# Shaping an antibody interface against Cas1

An arginine near the N-terminus marked the binding site on this target, a sequence from the CRISPR-associated protein Cas1 of Bacteroidota. It lay on a strand, with hydrophobic side chains and an acidic helical patch nearby. The binder was an antibody Fv, numbered here sequentially along each chain. Every structure and outcome below was computed, and none was measured.

Target sequence: MIKRTLYFGNPAYLKTANEQLVVDLKDEESKSASIEDIGIVILDHPQISITQALISKLLANNVALITCDATHHPVGLFLNLDGHTLQSQKFQAQVEVSIPLKSVPPGS

Starting heavy and light chains: VH: EVQLQQSGPELVRPGASMKISCKASGYTFTSYEMNWVKQSHGKNLEWIGLINPSSGRPSYNQKFKGKATLTVDKSSSTAYMELLSLTSEDSAVYYCARIVGIIISPSDSTYWGQGTTLTVSS VL: QAVVTQESALTTSPGETVTLTCRSSTGAVTTSRHANWVQEKPDHLFTGLIGGTSNRFPGVPARFSGSLIGDKAALTITGAQTEDEAIYFCALESFLSWVFGGGTKLTVL

The predicted pose of the binder on its target:
């Protein structure tokens, strides 16, 4: 039932292994989370890198992937092409409250 | 009203194991992660880990890997933390807490249990 | 590996405005972390105040507010009261984990 929203606001290298989202941060240990437990991933830094393999795995698990511009506004969205319309509507509310100090009003 | 009711204080010997329970009520147990926190002498808080009660999947602070084991029983809305190979350094007050990072609705508030005092004494 | 730093102690007076800060060693709060503020009173009574850096929980007095100041999370008490004397912890969220600060003992004289 719990689907986490992951917010990335710093430089990071994002990849996948063993059904995990793996995060490599400069000068820190790699961290991981089960993709099964993720609902939304938000990329909000120009120096974030993400592999196509991770994008594909996220979408296959119905995870929404959102990109932001330099002013921290959401400007791009990846959804599973076979996804349901109702799921798309629900994620918008979660994104608006997940971005620190620049929450986007409902319906954006 | 949300309540997190923890098991009572424990006095245990070094080398033993012990398990603290945290019974949740007033909300859907599987909708929020359960966190565990250690408060040691000197009043510092250390995050031990959390568990997703839907999947049963824990995430641990590296410091507590091998010391703590987090589990849940969905049917009783109860989270558990087992502490292994106890030493005097494990003497502390332990809390369960529903800590919410992302706030979508008013029900997404943070709640803490009353604490469980553990004394490890020879 | 992140360290979360708070003032160890602050003193204020009733009616004054006081601001507590919370900083991560590994990055600005605004770019990576959601802050959670919790109040500890005797005996081990923990009350959540703020989540998502600025969202005051229901039932928390309006004098408490959360914000960002530069690269730090901040808890501001506008018009401090004597019952606000407590220890205040921040916790910063980082990828399925939380890191607590050392806590700020607030004295209201």
């Amino acid at each position: 039932m719990i689907k986490r929203t992951l917010y990335f606001g710093n430089p990071a290298y994002l990849k996948t292994a063993n059904e995990q989202l793996v995060v490599d941060l400069k000068d820190e240990e790699s961290k991981s989370a089960s993709i099964e437990d993720i609902g939304i991933v938000i990329l909000d830094h120009p120096q974030i890198s993400i592999t196509q393999a991770l994008i594909s795995k996220l979408l296959a698990n119905n995870v929404a992937l959102i990109t932001c511009d330099a002013t921290h506004h959401p400007v791009g969205l990846f959804l599973n092409l076979d996804g349901h319309t109702l799921q798309s509507q629900k994620f918008q509310a979660q994104v608006e409250v997940s971005i620190p100090l620049k929450s986007v009003p409902p319906g954006s | 009203e949300v309540q997190l009711q923890q098991s009572g204080p424990e006095l245990v010997r070094p080398g033993a194991s012990m398990k603290i329970s945290c019974k949740a009520s007033g909300y859907t147990f599987t909708s929020y992660e359960m966190n565990w926190v250690k408060q040691s002498h000197g009043k510092n808080l250390e995050w031990i880990g959390l568990i997703n009660p839907s999947s049963g999947r824990p995430s641990y602070n590296q410091k507590f890997k091998g010391k703590a084991t987090l589990t849940v029983d969905k049917s009783s809305s109860t989270a558990y933390m087992e502490l292994l190979s106890l030493t005097s350094e494990d003497s502390a007050v332990y809390y369960c807490a529903r800590i919410v990072g992302i706030i979508i609705s008013p029900s997404d508030s943070t709640y803490w249990g009353q604490g469980t005092t553990l004394t490890v004494s020879s | 590996q992140a360290v979360v730093t708070q003032e160890s102690a602050l003193t204020t007076s009733p009616g004054e405005t006081v601001t507590l800060t919370c900083r991560s060693s590994t990055g600005a709060v605004t770019t990576s972390r959601h802050a959670n503020w919790v109040q500890e009173k005797p005996d081990h009574l923990f009350t959540g105040l703020i989540g998502g850096t600025s969202n005051r929980f229901p039932g928390v007095p309006a004098r408490f507010s959360g914000s960002l100041i530069g690269d730090k999370a901040a808890l501001t008490i506008t018009g401090a009261q004597t019952e606000d004397e407590a220890i205040y912890f921040c916790a910063l969220e980082s990828f399925l984990s939380w890191v607590f600060g050392g806590g700020t003992k607030l004295t209201v004289l």

Initially, heavy E33 and light E93 formed salt bridges with target R4, while heavy R57 paired with target E36 and D37. Light F95 lay among target L6, F8, V23 and their neighbours. Binder residues are labelled heavy or light throughout, and this design served as the first lead.

## Mutant 1

For the mutant carrying heavy S31T, Y32M, R57A and I102Y, the predicted affinity declined. It could not be placed reliably on the target. Alanine could not reproduce the salt bridges of heavy R57, a plausible cost, but tyrosine also added bulk where heavy I102 had met target T5 and S98.

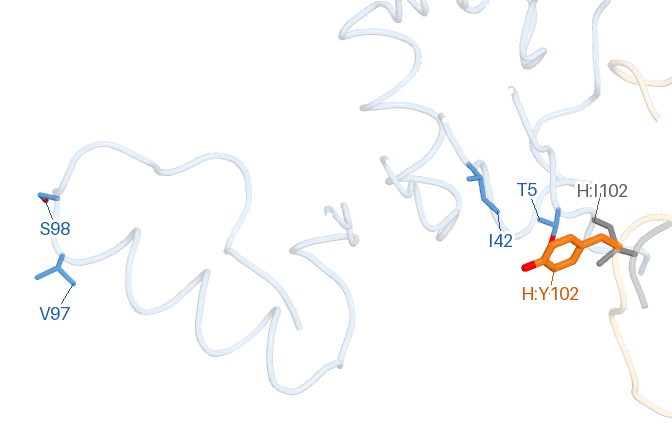
Heavy I102Y near target T5, I42, V97 and S98, with the old side chain gray, the new one orange and target residues blue. Throughout, dashed lines are the polar contacts of just the one model drawn; the text counts only contacts that most of the models share.

## Mutant 2

Heavy S55E and I103L with light F95Y were a predicted loss for binding. No dependable pose emerged. Heavy E55 may have been repelled by target D37, and light Y95 may have brought a hydroxyl into largely nonpolar surroundings.

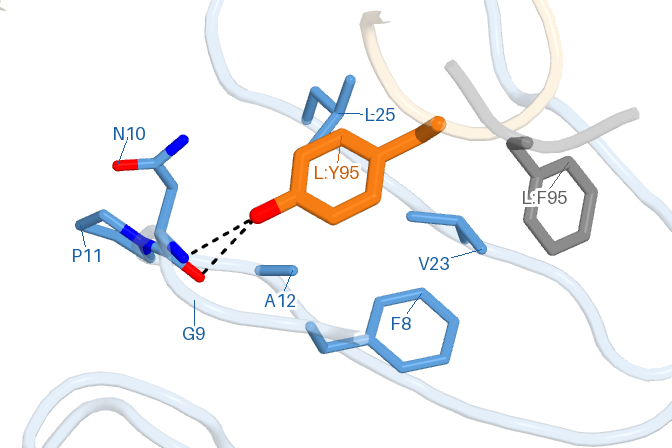
Light F95Y near target F8, N10, V23 and L25.

## Mutant 3

Given heavy R57K and I102L with light S32N and H34Y, the mutant was expected to fall short of the current lead. Its binding geometry was uncertain. Lysine retained the charge facing target E36 and D37 but lacked arginine's broad hydrogen-bonding group. The light changes also altered residues touching target N10 and Y7, so the cause remained open.

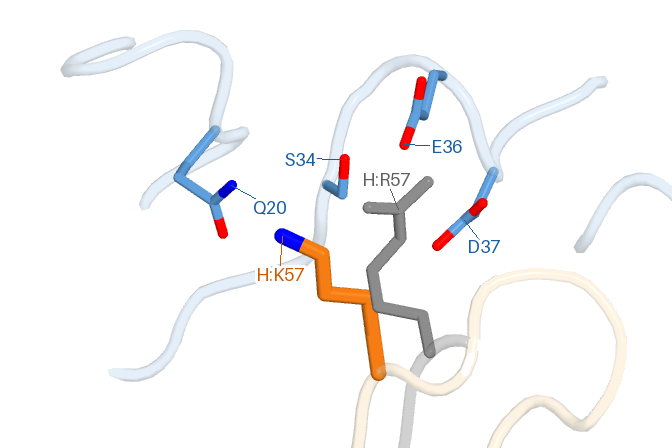
Heavy R57K near target S34, E36 and D37.

## Mutant 4

When the binder took on heavy N52F, R57H and I103Y with light H34L, the result was a predicted improvement in binding. Heavy N52 had touched target I2, whereas the new phenylalanine rested against R4 and D37. Heavy H57 replaced the salt bridges to target E36 and D37 with hydrogen bonds, suggesting that a full positive charge was dispensable there.

Heavy Y103 and light L34 made only marginal contact, and heavy I102 now reached target Y7. The four changes shared the credit, and this mutant became the current lead.

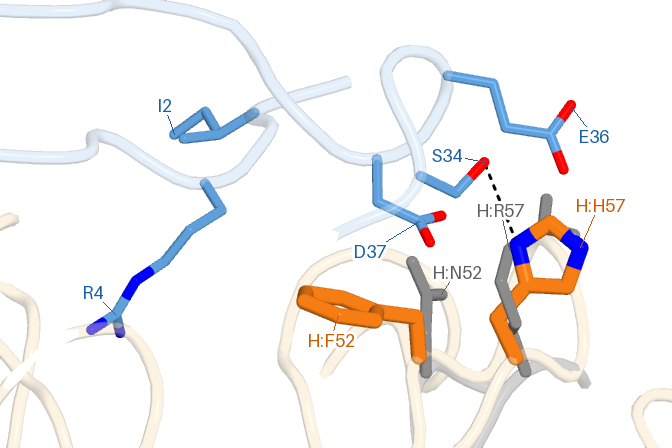
Heavy R57H and N52F near target I2, R4, E36 and D37.

## Mutant 5

Once heavy S59N and Y103H and light F95I were introduced, modelled binding improved. Heavy position 59, previously without a stable partner, gained a hydrogen bond to the backbone of target S32. Heavy H103 hydrogen-bonded to target R4, while the smaller light I95 retained only L6 and F8.

The antibody also shifted: heavy H57 moved toward target Q20 and S32, and heavy S54 took over its bond to D37. A smaller residue at light 95 may have permitted this arrangement. All three changes were carried forward.

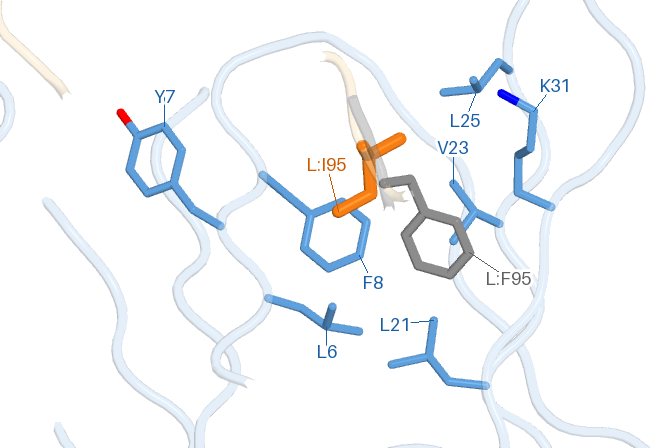
Light F95I near target L6, F8, V23 and K31.

## Mutant 6

Per the model, heavy S31T, F52L, S55V and I102V severely impaired recognition of the target. The complex was poorly defined. Valine lacked the hydroxyl through which heavy S55 had bonded to target D37, and smaller side chains at heavy 52 and 102 may have loosened packing against target R4 and Y7.

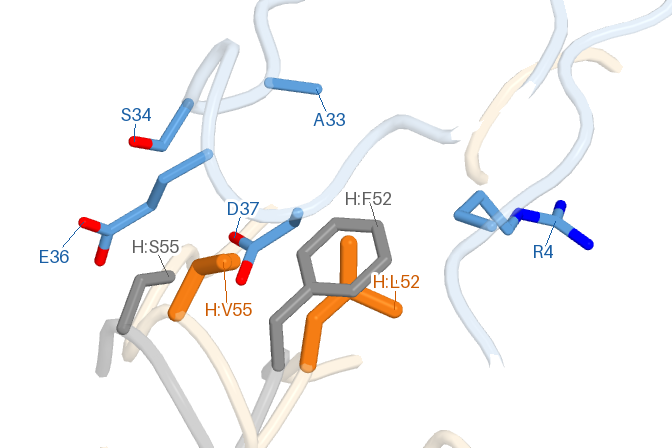
Heavy F52L and S55V, overlaid on the lead's pose, near target R4, E36 and D37.

## Mutant 7

For the mutant with heavy E33A and N59H and light E93Y, the computed affinity dropped sharply. No trustworthy structure resulted. Loss of the salt bridge between heavy E33 and target R4 was a likely contributor, although the asparagine bonded to the backbone of target S32 was replaced as well.

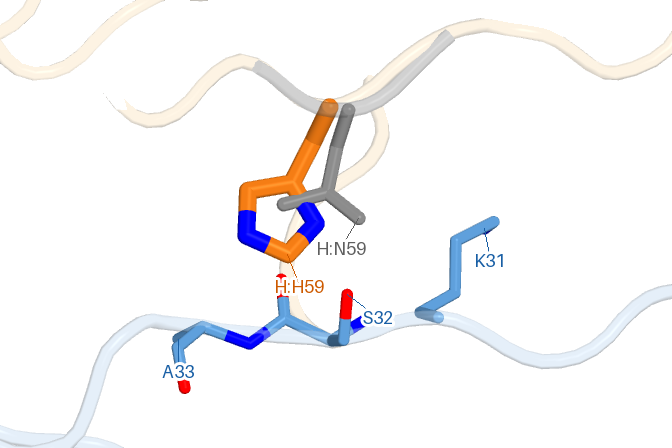
Heavy N59H, overlaid on the lead's pose, near target K31, S32 and A33.

## Mutant 8

Heavy F52L alone was a large predicted loss for binding. Leucine touched target A33 and D37 but no longer reached R4. Hydrophobicity therefore seemed insufficient. A flat aromatic ring can lie against arginine and attract its positive charge, which a branched aliphatic side chain cannot do in the same way.

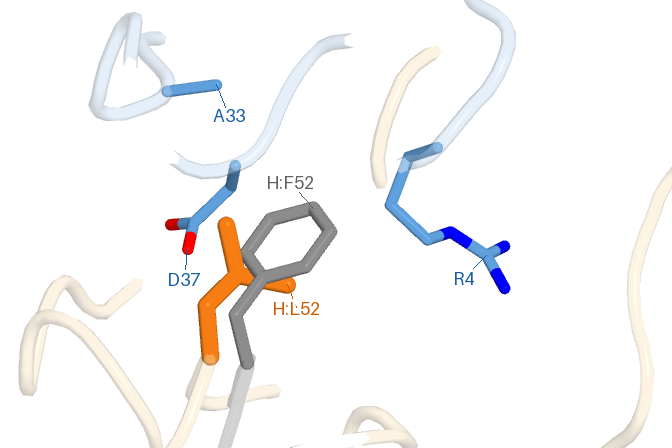
Heavy F52L near target R4, A33 and D37.

## Mutant 9

Given heavy E33W and S54T with light S97Q, the mutant was expected to bind far less well than the current lead. Its position on the target was unresolved. Tryptophan, like alanine earlier, removed the charge pairing heavy 33 with target R4. The other changes may have disturbed serine hydrogen bonds to target D37 and K31.

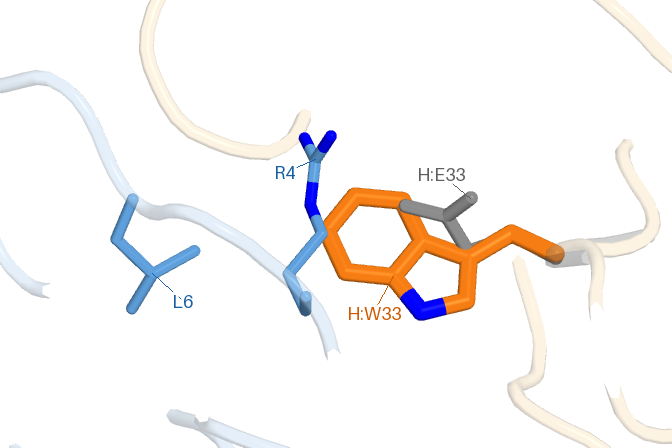
Heavy E33W, overlaid on the lead's pose, near target R4 and L6.

## Mutant 10

When the binder took on heavy S54N, the result was stronger predicted binding. Asparagine kept the hydrogen bond to target D37 and added contact with M1. Nearby, heavy T30 met target M1, heavy S31 bonded to the backbone of target I2, and the backbone of heavy S55 bonded to target D37. The longer polar side chain apparently helped both loops settle against the target. This mutant became the current lead.

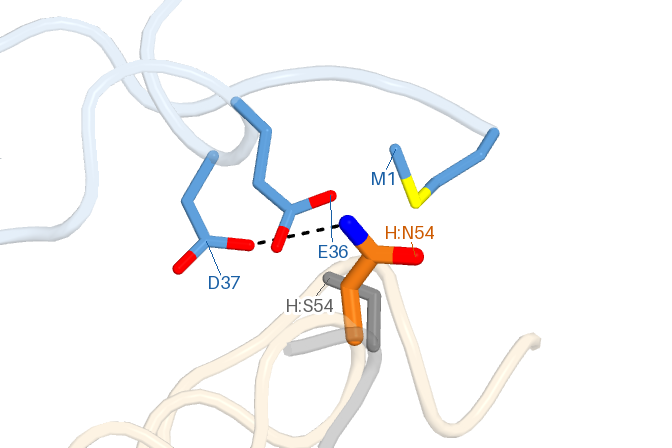
Heavy S54N near target M1, E36 and D37.

## Mutant 11

With heavy I99L, H103Y and I104E introduced, computed binding improved. Heavy H103 had by now lost steady contact, whereas tyrosine nestled against target T5, Y7 and I42. Heavy I104 had merely grazed target T5, but glutamate formed a salt bridge with R4. Heavy 99 had no stable target partner before or after.

Added packing and charge pairing were both plausible explanations, though neither was tested alone. The three changes were retained.

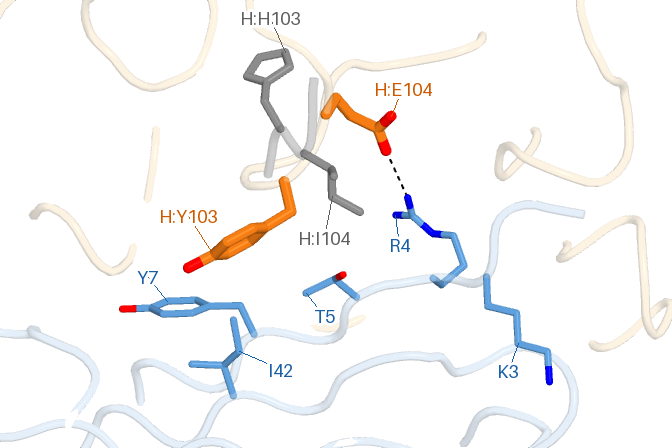
Heavy H103Y and I104E near target R4, T5, Y7 and I42.

## Mutant 12

Per the model, heavy S31F with light L96Y and S97D greatly weakened recognition of the target. No convincing complex was obtained. Light L96 had lain against target K31 and S32, and heavy S31 had skirted the target's N-terminus. An aromatic ring may have crowded either location.

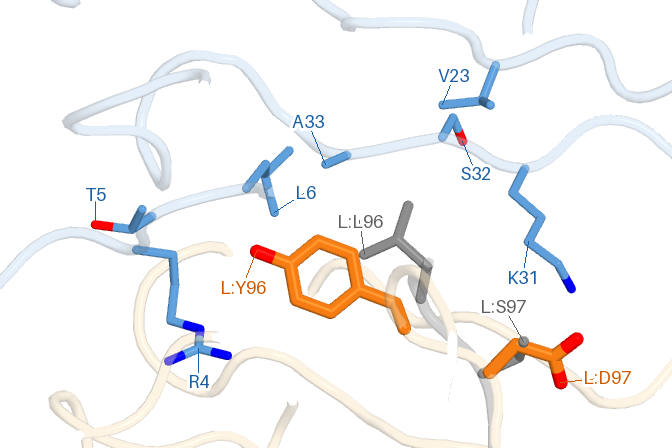
Light L96Y and S97D, overlaid on the lead's pose, near target K31, S32 and A33.

## Mutant 13

For the mutant bearing heavy T30R and F52E with light L96N, the predicted affinity fell steeply. The pose was again uncertain. Glutamate at heavy 52 might have paired with target R4, but it removed the ring and put negative charge beside D37. Nonpolar contact between light 96 and target K31 may also have suffered.

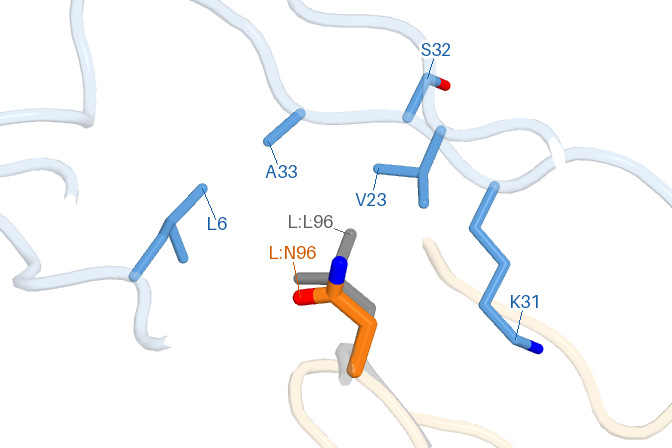
Light L96N, overlaid on the lead's pose, near target V23, K31 and S32.

## Mutant 14

Light I95F, a return to the starting residue, was a major predicted loss for binding. Phenylalanine kept target L6 and F8 and added V23 and K31, but the antibody shifted. More contact thus did not mean a better design. The ring may have displaced the binder from the position that suited its heavy-chain loops.

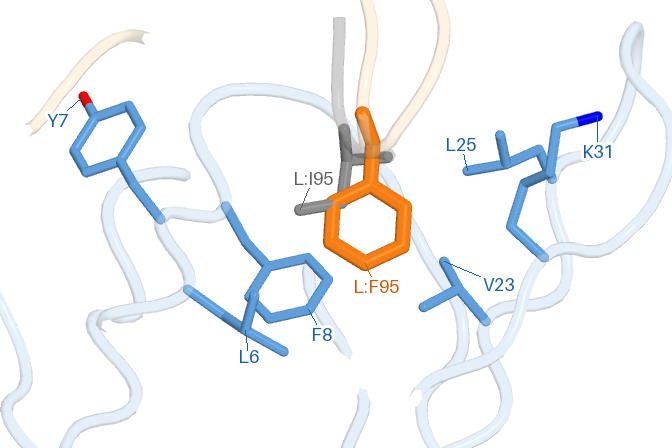
Light I95F near target L6, F8, V23 and K31.

## Mutant 15

Given heavy F52N, another reversion, the mutant was expected to fall far short of the current lead. Asparagine retained target D37 but lost R4 and A33. As the pose moved, heavy N54 and the backbone of heavy S55 lost their bonds to target D37, although heavy H57 gained one. As with leucine, the result suggested that the ring mattered, here also in positioning its loop.

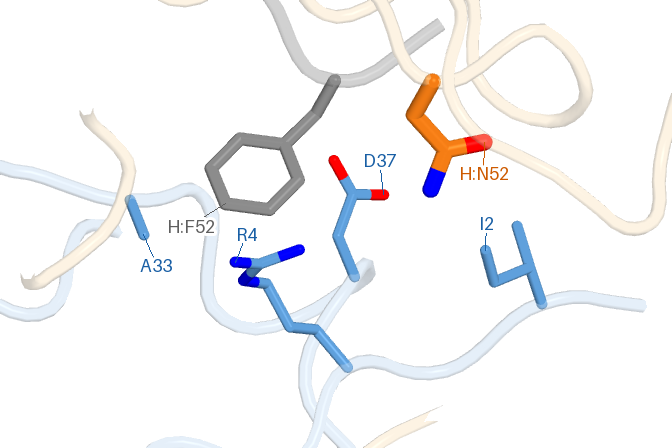
Heavy F52N near target R4, A33 and D37.

## Mutant 16

When the binder took on heavy N54S and H57R with light I95F, the result was a large predicted loss of binding. Heavy R57 regained its salt bridges to target E36 and D37, and light F95 spread across V23, K31 and their neighbours. In the shifted pose, however, heavy F52 left target R4, heavy 57 lost S32, and heavy S54 scarcely reached M1 or D37. The restored contacts apparently could not compensate.

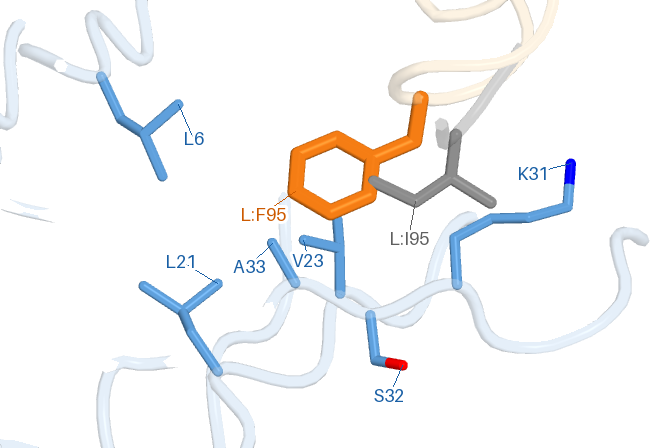
Light I95F, with the lead overlaid on the mutant's pose, near target L6, V23, K31 and A33.

## Mutant 17

With heavy F52Q, S55I and I102V introduced, modelled binding weakened greatly. No reliable placement was found. Like mutant 6, this combination removed the ring beside target R4 and the hydroxyl bonded to D37, and shortened the residue touching Y7. The individual costs could not be separated.

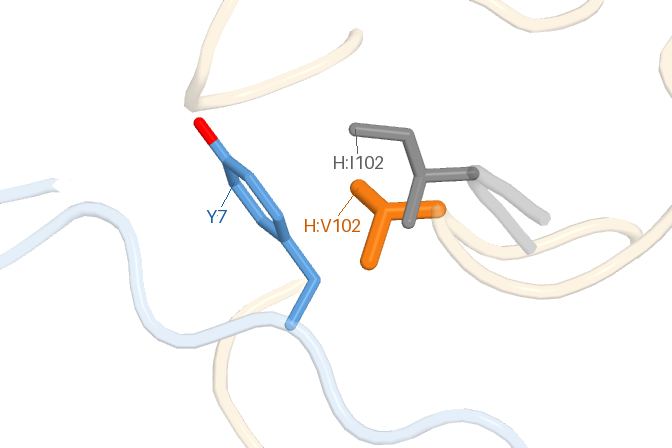
Heavy I102V, overlaid on the lead's pose, near target Y7.

## The final design

Mutant 11 was the best design overall, with a confidently modelled interface and far better predicted binding than the start. It carried heavy N52F, S54N, R57H, S59N, I99L, I103Y and I104E, together with light H34L and F95I.

Final heavy and light chains: VH: EVQLQQSGPELVRPGASMKISCKASGYTFTSYEMNWVKQSHGKNLEWIGLIFPNSGHPNYNQKFKGKATLTVDKSSSTAYMELLSLTSEDSAVYYCARLVGIYESPSDSTYWGQGTTLTVSS VL: QAVVTQESALTTSPGETVTLTCRSSTGAVTTSRLANWVQEKPDHLFTGLIGGTSNRFPGVPARFSGSLIGDKAALTITGAQTEDEAIYFCALESILSWVFGGGTKLTVL

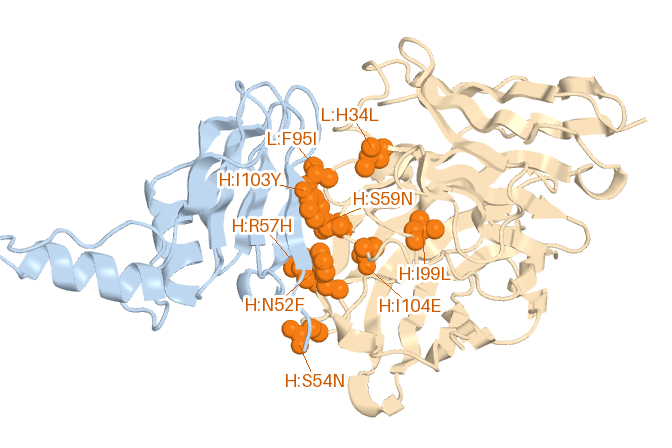
The final complex, with the target pale blue, the binder pale orange and side chains that differ from the start as orange spheres.

## What the target favored

The predictions favored surrounding target R4 with glutamates at heavy 33 and 104 and an aromatic ring at heavy 52. Target D37 was best served by neutral hydrogen-bond donors, heavy N54 and S55, and target S32 by heavy H57 and N59. Hydrophobic contact came from heavy I102 and Y103 around target Y7, compact light I95 against L6 and F8, and light L96 beside K31.

Single changes gave the clearest evidence: the predictions favored phenylalanine over leucine or asparagine at heavy 52, asparagine over serine at heavy 54, and isoleucine over phenylalanine at light 95. Combined changes argued more tentatively against removing the charge at heavy 33, making heavy 55 nonpolar or replacing light L96. Extra contacts were disfavored when they came with a shift that pulled the heavy chain off its partners.